# Side-chain changes in a nanobody designed against a ParA family protein

The target is a ParA family protein from Betaproteobacteria.

Target sequence: MFTITVVSTKGGVGKTTLAANLGGLLRDIGLRVLLIDADVQPSLTRYYALEHEAPHGLTQLIRSGVLSPDCISHCQLPPASYDGKLDKMPQSLGGVLHLVRSDTRDGKLQDWMSSRMALDMLMRLNMPLKHPSVTSAYDVVLIDTQGAIGHLQDAAVNAADQLLVPVSPDIVSAREFLDGLCCTKPVR

Starting nanobody, numbered sequentially along the chain: QVQLQESGGGLVQPGGSLRLSCSASGSISSLLAVGWYRQALGKQRELVANIVFGRIINYIDSVKGRFTISRDNAKNMVYLQMNSLKPEDTAVYFCNAKKLVPGSSLSYRDYWGQGTQVTVSS

Computed backbone of the complex, before any changes:
């Protein structure tokens, strides 16, 4: 399983659109993809329609330290985008797009995290994602982060095998990521 | 433009082994994904194994522990080592490459070989 965190130093650079489109792309090539919307603004959560909406999301995952099925929603793929090519991909081959929804807009999760030890909060995504029940179910995890410095962003960065920092919508940024030129976990 | 040519298919008995090779006409190190698909008679083409971002190796459950995908970037070769072959593995095997295209949204172009027949007789 490979975990990618999409990080932006400035808002409005297409971070959520890149995360959603990359998730869709990886699913289309047959991968089992988990999206985690770790942003206060639930833009990734609203990007895809859901065929199954779990009763919980990001808050339960962070507070419990367990990624249970009750935190995992299932994305619905748009029918019009499948009018020939995606309808030919067998659903039994494990190609999925799942989502941990953002539910942090009220600030209660951030307040809860700020009252706790930073070292423990740093592990609140990394540890549950390394559990065998998760690593056996997914090929890629994509984490969309909030734009603000804090424990939630730090946890998302610490969980990543690689960071994706969108500086341009062009192929140069995507190619540099693919070539592994940004193999470090820079905090900007 | 990426041209792909498969080799190494053939007839084998159950429990036997084959190694498929795919030659690419261009650099494979910058590709989004390289992989193997198969199509049994009367069935849809299915993913068998791929290497994504040059790092993420994936297999369908039915071939895990029996098949190994690899690549040689210097030779622009992709390999599929198939061990413990079963009659259910009988199919035409296709090499695939996905190349990321420039743009404001992520998109890719597929390149396919002509396929190589693998037949596992019982």
């Amino acid at each position: 399983m490979f975990t990618i965190t999409v990080v932006s130093t400035k808002g409005g650079v297409g971070k959520t659109t890149l995360a959603a489109n990359l998730g869709g792309l990886l699913r289309d090539i047959g991968l089992r993809v988990l999206l985690i919307d770790a942003d206060v603004q639930p833009s990734l959560t609203r990007y895809y329609a859901l065929e199954h909406e779990a009763p919980h999301g990001l808050t339960q995952l962070i507070r419990s330290g367990v990624l249970s099925p009750d935190c995992i929603s299932h994305c619905q793929l748009p029918p019009a985008s499948y009018d020939g090519k995606l309808d030919k991909m067998p659903q039994s081959l494990g190609g999925v797009l799942h989502l941990v929804r953002s539910d942090t807009r009220d600030g209660k999760l951030q307040d809860w995290m700020s009252s706790r030890m930073a070292l423990d909060m740093l592990m609140r995504l990394n540890m549950p994602l390394k559990h065998p029940s998760v690593t056996s179910a997914y090929d890629v995890v994509l984490i969309d982060t909030q734009g603000a410095i804090g424990h939630l962003q730090d946890a998302a960065v610490n969980a990543a095998d690689q960071l994706l920092v969108p500086v341009s919508p062009d192929i140069v940024s995507a190619r540099e990521f693919l070539d592994g030129l940004c193999c470090t976990k820079p905090v900007r | 433009q990426v041209q792909l040519q498969e080799s190494g298919g053939g007839l084998v008995q159950p429990g036997g082994s084959l190694r498929l090779s795919c030659s690419a006409s261009g650099s494979i190190s910058s590709l989004l994904a390289v992989g193997w698909y198969r199509q049994a008679l009367g069935k849809q083409r299915e993913l068998v194994a791929n290497i994504v971002f040059g790092r993420i190796i994936n297999y369908i459950d039915s071939v895990k522990g029996r098949f190994t995908i690899s690549r040689d970037n210097a030779k622009n070769m992709v390999y599929l080592q198939m061990n413990s072959l079963k009659p259910e593995d009988t199919a035409v095997y296709f090499c695939n490459a996905k190349k990321l295209v420039p743009g404001s949204s992520l998109s890719y172009r597929d390149y396919w070989g002509q396929g190589t027949q693998v037949t596992v007789s019982s």

All structures and binding effects described here are computed predictions, and none is an experimental measurement.

## Trial 1: S to N at position 30, Y to I at position 108

Predicted binding is unchanged by this pair. In CDR1, N30 only grazes target L178 and D179, where serine had no steady contact. In CDR3, the smaller I108 keeps the tyrosine's contact with target L25 but loses I29. The binder shifts, gaining some hydrophobic contacts and losing others, and the starting sequence remains the working design.

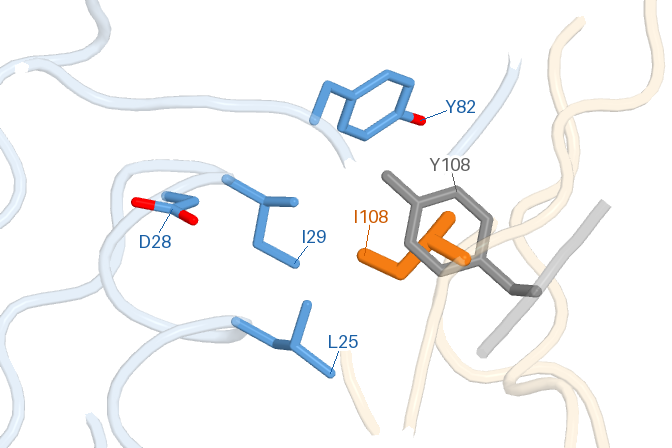
Y to I at position 108, with the old side chain in gray, the new one in orange and target L25, D28, I29 and Y82 in blue. Each close-up shows one of several predicted models, with close polar atoms joined by dashes; the description keeps to bonds found in a majority of the models.

## Trial 2: S to N at position 30, N to Q at position 50, G to Q at position 54

The modelled interface improves greatly, and this variant becomes the working design. Two CDR2 glutamines now hydrogen-bond to the target's backbone: Q50 at I29, which the shorter asparagine only brushed, and Q54 at C182, where glycine made no steady contact. N30 skims target C182, and binder F53 gains target L181 as the pose shifts. The amides plausibly anchor CDR2 to two helices, although no change is tested alone.

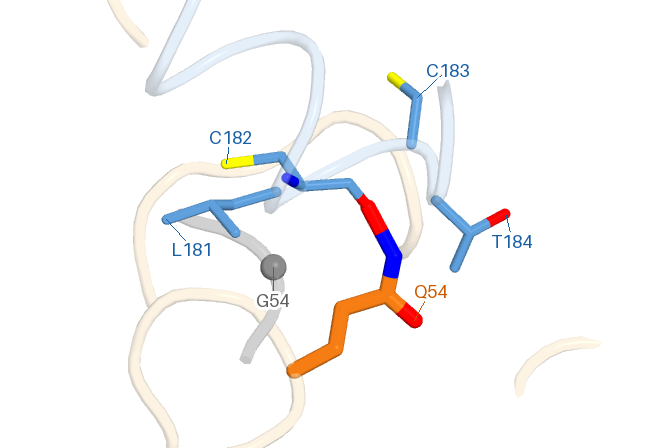
G to Q at position 54, beside target L181, C182, C183 and T184.

## Trial 3: L to I at position 32, Q to N at position 54, K to A at position 98

Predicted affinity is much lower, so the working design stays. Target I29 loses two partners: CDR1 residue 32 moves to target C182, and alanine in CDR3 lacks the long chain that K98 laid against it. N54 keeps the backbone hydrogen bond to target C182 but packs against P186 instead. Uncovering I29 may be the main cost, one that new CDR3 hydrogen bonds do not repay.

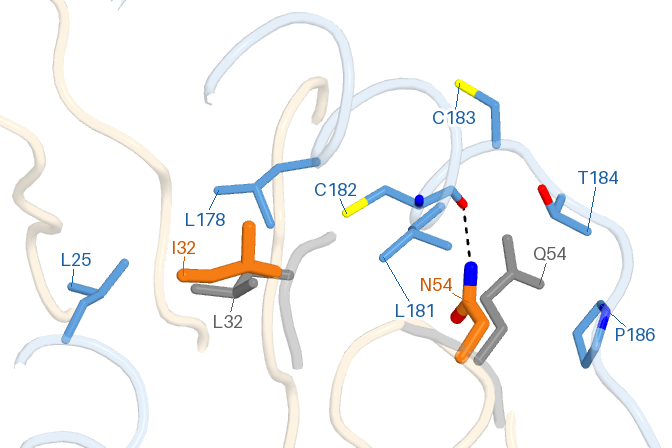
Q to N at position 54 and L to I at position 32, with target L25, L178, C182 and P186.

## Trial 4: N to M at position 58, P to Q at position 102, S to I at position 105

These changes leave predicted binding essentially unchanged and are not kept. M58 in CDR2 adds target G30 to the existing contact with L31. In CDR3, Q102 rests on target I171 and I105 on N21, where their predecessors made only glancing contacts. Extra packing here evidently need not bring a benefit.

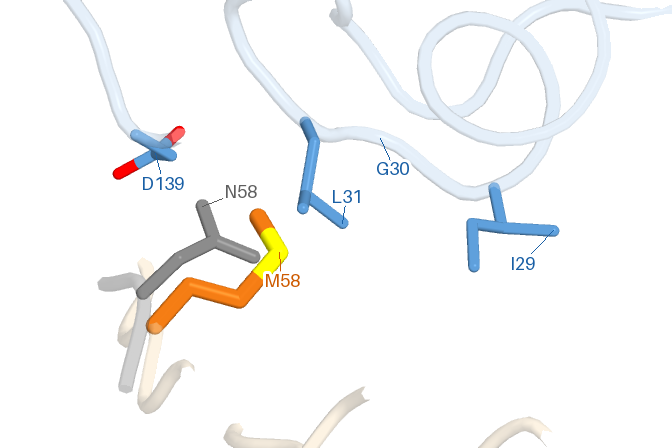
N to M at position 58, near target I29, G30, L31 and D139.

## Trial 5: F to T at position 53, I to P at position 56

The modelled interface deteriorates severely, and the variant, which cannot be placed with confidence, is dropped. In the working design, these CDR2 residues cover hydrophobic surface: F53 meets target L26, L178 and L181, and I56 meets F2 and L31. Threonine is small and polar, while proline restricts the backbone, so either could undermine the loop's fit.

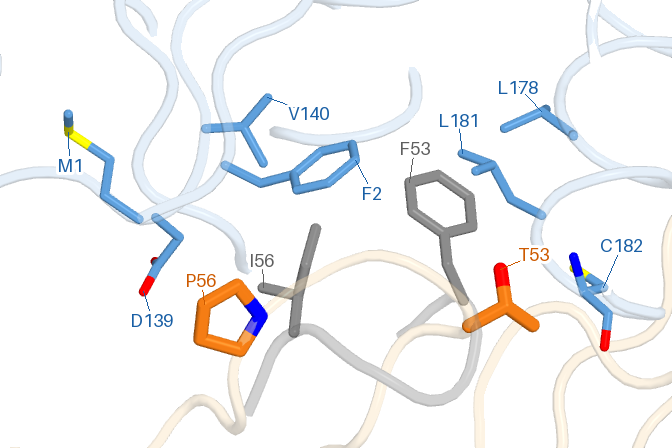
F to T at position 53 and I to P at position 56, laid onto the earlier design's pose near target F2, V140, L178 and L181.

## Trial 6: Y to I at position 108, R to L at position 109

With these CDR3 changes, predicted binding is improved, and both enter the working design. I108 retains target L25 and exchanges I29 for Y82. Residue 109 has no steady contact in either form. In the shifted pose, binder D110 hydrogen-bonds to target Y82 and binder F53 reaches target I4. Since I108 brought no net gain in trial 1, the benefit may depend on its new sequence context.

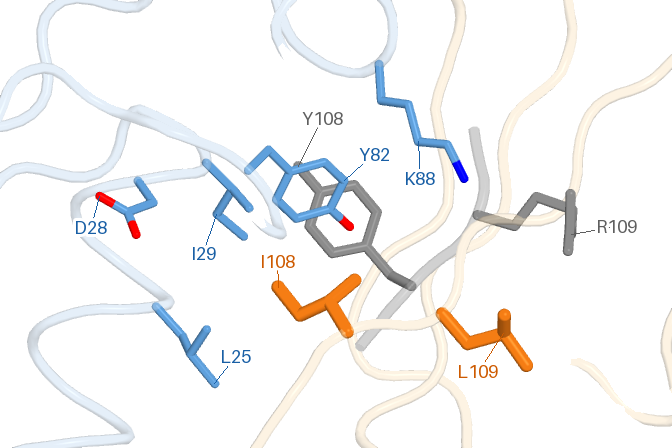
Y to I at position 108 and R to L at position 109, with target L25, I29 and Y82.

## Trial 7: N to H at position 30, R to W at position 55

Predicted affinity is lower, and neither change is retained. Both residues actually gain contacts: H30 in CDR1 packs against target R175 and hydrogen-bonds to D179, while W55 in CDR2 extends from target F2 to C182, K185 and P186. However, binder F53 loses target I4, I56 loses F2, and D110 loses its hydrogen bond to Y82. The bulkier rings may displace better-placed neighbours.

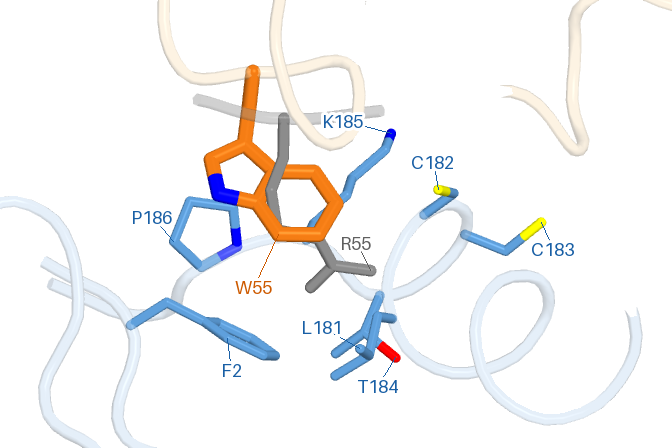
R to W at position 55, among target F2, C182, K185 and P186.

## Trial 8: L to M at position 31, L to F at position 32, S to L at position 107, I to K at position 108

This set reduces predicted binding and is discarded. Binder M31 in CDR1 and L107 in CDR3 lose the faint contacts of their predecessors, although F32 settles against target I29. K108 keeps target L25 but trades Y82 for I29, and binder D110 also leaves Y82 as the pose shifts. A charge beside hydrophobic residues may be unfavorable, but the four changes cannot be separated.

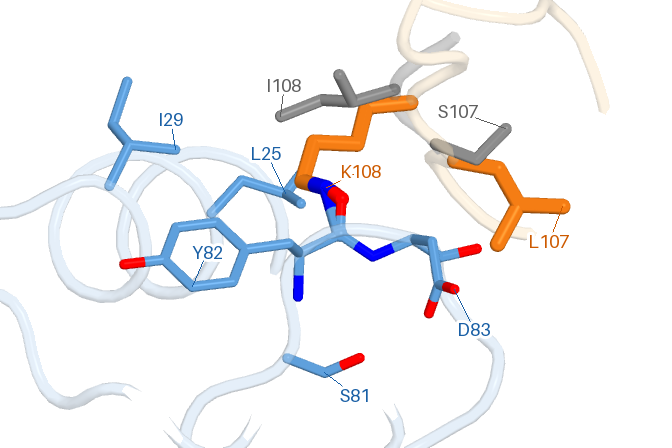
I to K at position 108 and S to L at position 107, with target L25, I29, Y82 and D83.

## Trial 9: P to D at position 102, S to T at position 105

Predicted binding is about the same after these CDR3 changes, so the working design stands. D102 contacts target V172 in place of D170 and A174, and T105 turns a slight touch on target N21 into a hydrogen bond. Binder D110 loses target Y82, perhaps offsetting that gain.

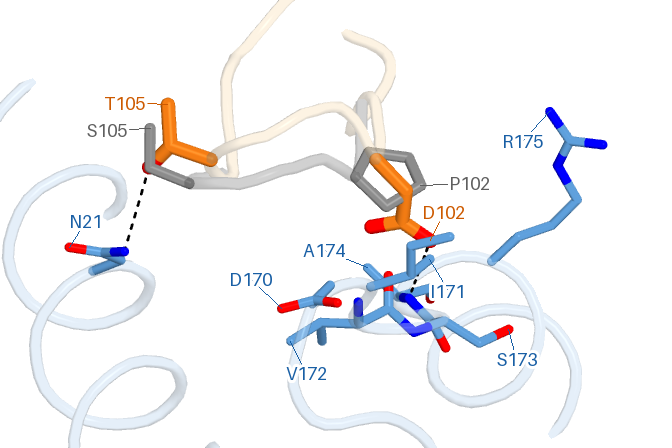
P to D at position 102 and S to T at position 105, near target N21, D170, V172 and A174.

## Trial 10: V to L at position 52, K to I at position 98, L to F at positions 100 and 106

Predicted affinity is far lower, with no reliable placement of the binder, and the changes are abandoned. Previously, V52 in CDR2 and K98 in CDR3 both lay against target I29, while the two CDR3 leucines faced target L22 and L25, L100 only loosely. Added bulk or branching may overcrowd this helix face, though no single culprit can be identified.

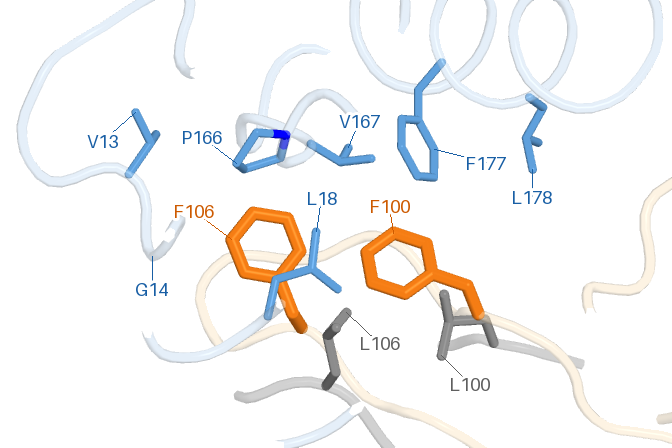
L to F at positions 106 and 100, with target L18, F177 and L178.

## Trial 11: F to L at position 53, N to K at position 58, P to A at position 102, L to R at position 109

The modelled interface improves, and all four changes pass into the working design. In CDR2, L53 keeps target L26 and L181, giving up the ring's wider reach. K58 turns a marginal contact with target D139 into a salt bridge and packs against L93, despite the like charge of nearby target R32. In CDR3, A102 moves to target I171, and the restored R109 makes no steady contact. Binder S29 also gains a hydrogen bond to target D179. The salt bridge is a plausible contributor, but is not isolated.

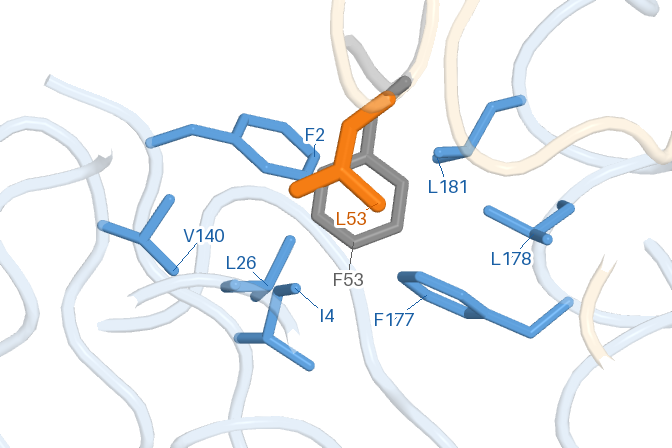
F to L at position 53, surrounded by target F2, I4, L26, F177, L178 and L181.

## Trial 12: R to M at position 55, S to R at position 104

Predicted binding is reduced, leaving the working design in place. M55 preserves packing against target F2 and L181 and adds V187, but lacks arginine's hydrogen bond to the L181 backbone. CDR3 residue 104 stays clear of the target. Hydrogen bonds from binder S29 and L100 also disappear, suggesting that added hydrophobic contact cannot replace these polar anchors.

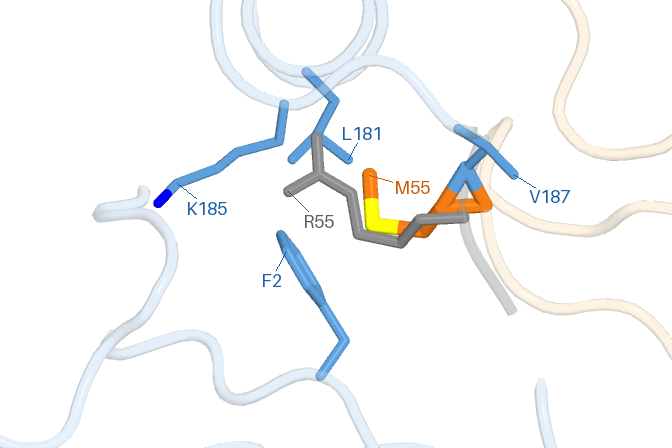
R to M at position 55, beside target F2, L181, K185 and V187.

## Trial 13: L to I at position 32, S to N at position 107

Here predicted binding is unchanged, and the pair is not adopted. I32 holds target I29 and L178 and adds L26, while N107 remains peripheral. Binder Q54 loses its hydrogen bond to target L178. Isoleucine thus seems tolerable at position 32 in this context, where, unlike in trial 3, it still covers target I29.

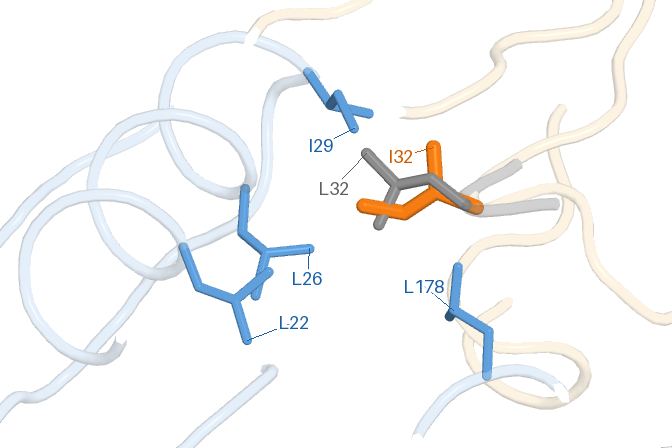
L to I at position 32, facing target L22, L26, I29 and L178.

## Trial 14: R to G at position 55, I to T at position 56, S to D at position 104, S to E at position 107

The modelled interface deteriorates sharply, and the variant is set aside. G55 forfeits all of arginine's contacts. T56 hydrogen-bonds to the backbone of target D139 but gives up F2 and L31. Neither new CDR3 acid finds a steady partner, and CDR1 contacts are lost as the pose shifts. Stripping side-chain bulk from CDR2 is the likeliest explanation.

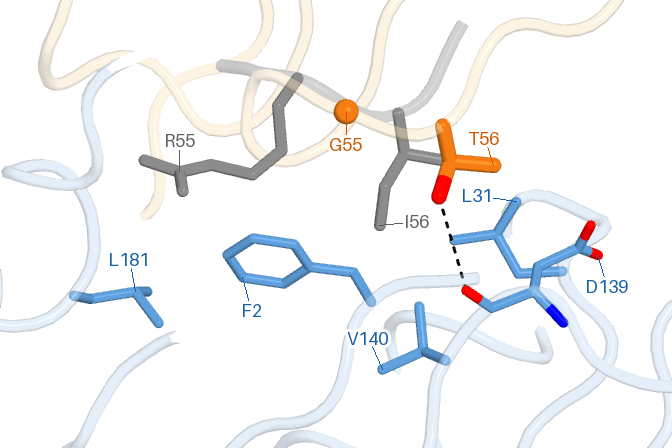
I to T at position 56 and R to G at position 55, with target F2, L31, D139 and L181.

## Trial 15: S to V at position 29, Q to Y at position 54

Predicted affinity is lower, so both changes are rejected. Binder V29 still touches target C182 but has no hydroxyl for D179. Y54 replaces glutamine's backbone hydrogen bonds at target L178 and C182 with one at L181, which binder R55 no longer contacts. The ring may disturb a network that the flexible amide supports.

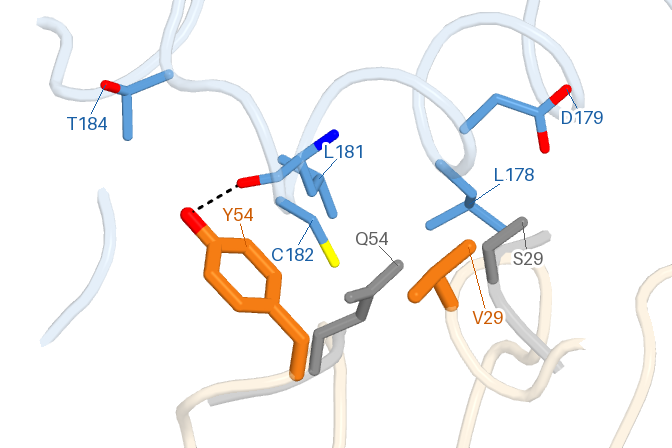
Q to Y at position 54 and S to V at position 29, near target L178, D179, L181 and C182.

## Trial 16: S to N at position 29, L to I at position 100

This pair leaves predicted binding unchanged and is not carried forward. Binder N29 keeps target C182 but loses the hydrogen bond to D179. I100 gives up a backbone hydrogen bond to target R175 while extending its packing from L178 to L25, I171 and A174. Broader hydrophobic contact may balance the polar losses.

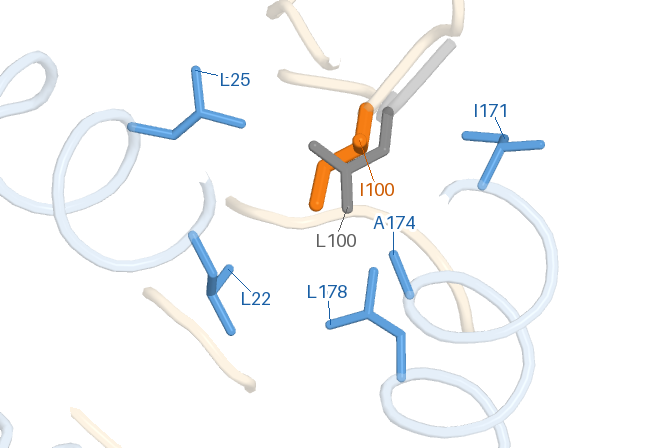
L to I at position 100, among target L22, L25, I171, A174 and L178.

## Trial 17: A to W at position 33, Q to V at position 54

Predicted binding is greatly reduced, and the working design is kept. W33 in CDR1 presses against target L26 and I29, where alanine hardly reached, while binder S29 and L32 lose contacts. V54 has no side-chain hydrogen-bonding group and makes no steady contact. Crowding in CDR1 and loss of the glutamine anchor may both contribute.

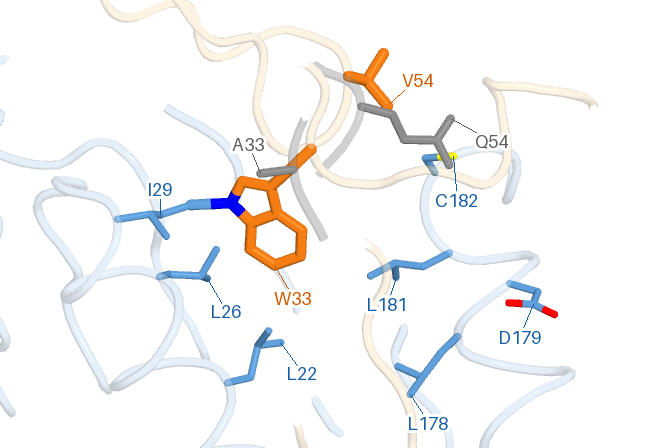
Q to V at position 54 and A to W at position 33, with target L26, I29, L178 and C182.

## What the target wants from a binder

The best design comes from trial 11. Its modelled interface is confidently placed and much improved over the start, and it carries the new residues N30, Q50, L53, Q54, K58, A102 and I108.

Final sequence: QVQLQESGGGLVQPGGSLRLSCSASGSISNLLAVGWYRQALGKQRELVAQIVLQRIIKYIDSVKGRFTISRDNAKNMVYLQMNSLKPEDTAVYFCNAKKLVAGSSLSIRDYWGQGTQVTVSS

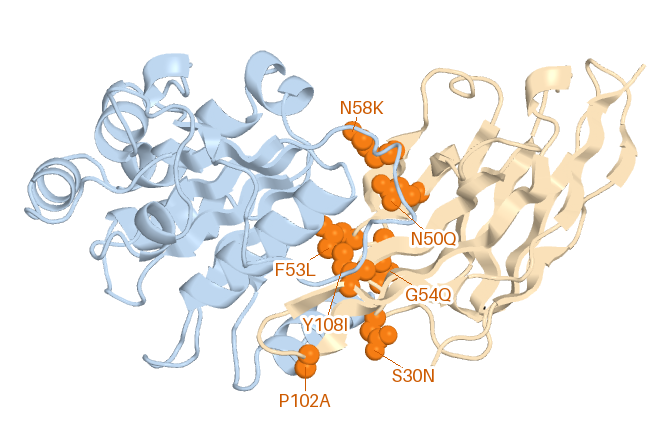
The final complex, with the target in pale blue, the binder in pale orange and side chains that differ from the start as orange spheres.

The predictions favor a CDR2 that covers hydrophobic surface with moderately sized side chains. Binder V52, L53 and I56 together meet target F2, L26, I29, L31 and L181, with phenylalanine also workable at position 53. Binder L32 and K98 help cover target I29, while CDR3 residues L100, L106 and I108 contact the neighbouring helix faces.

Around this core, the predictions favor long, flexible polar side chains: binder Q50, Q54 and R55 hydrogen-bond to the target's backbone, and K58 pairs with target D139. Binder positions 102 and 105 appear more permissive.

The changes to avoid are small polar residues or proline at binder positions 53 and 56, loss of Q54, R55 or K98, and added aromatic bulk in CDR1 or at positions 100 and 106. Because every trial combines changes, these preferences are inferences from groups of substitutions.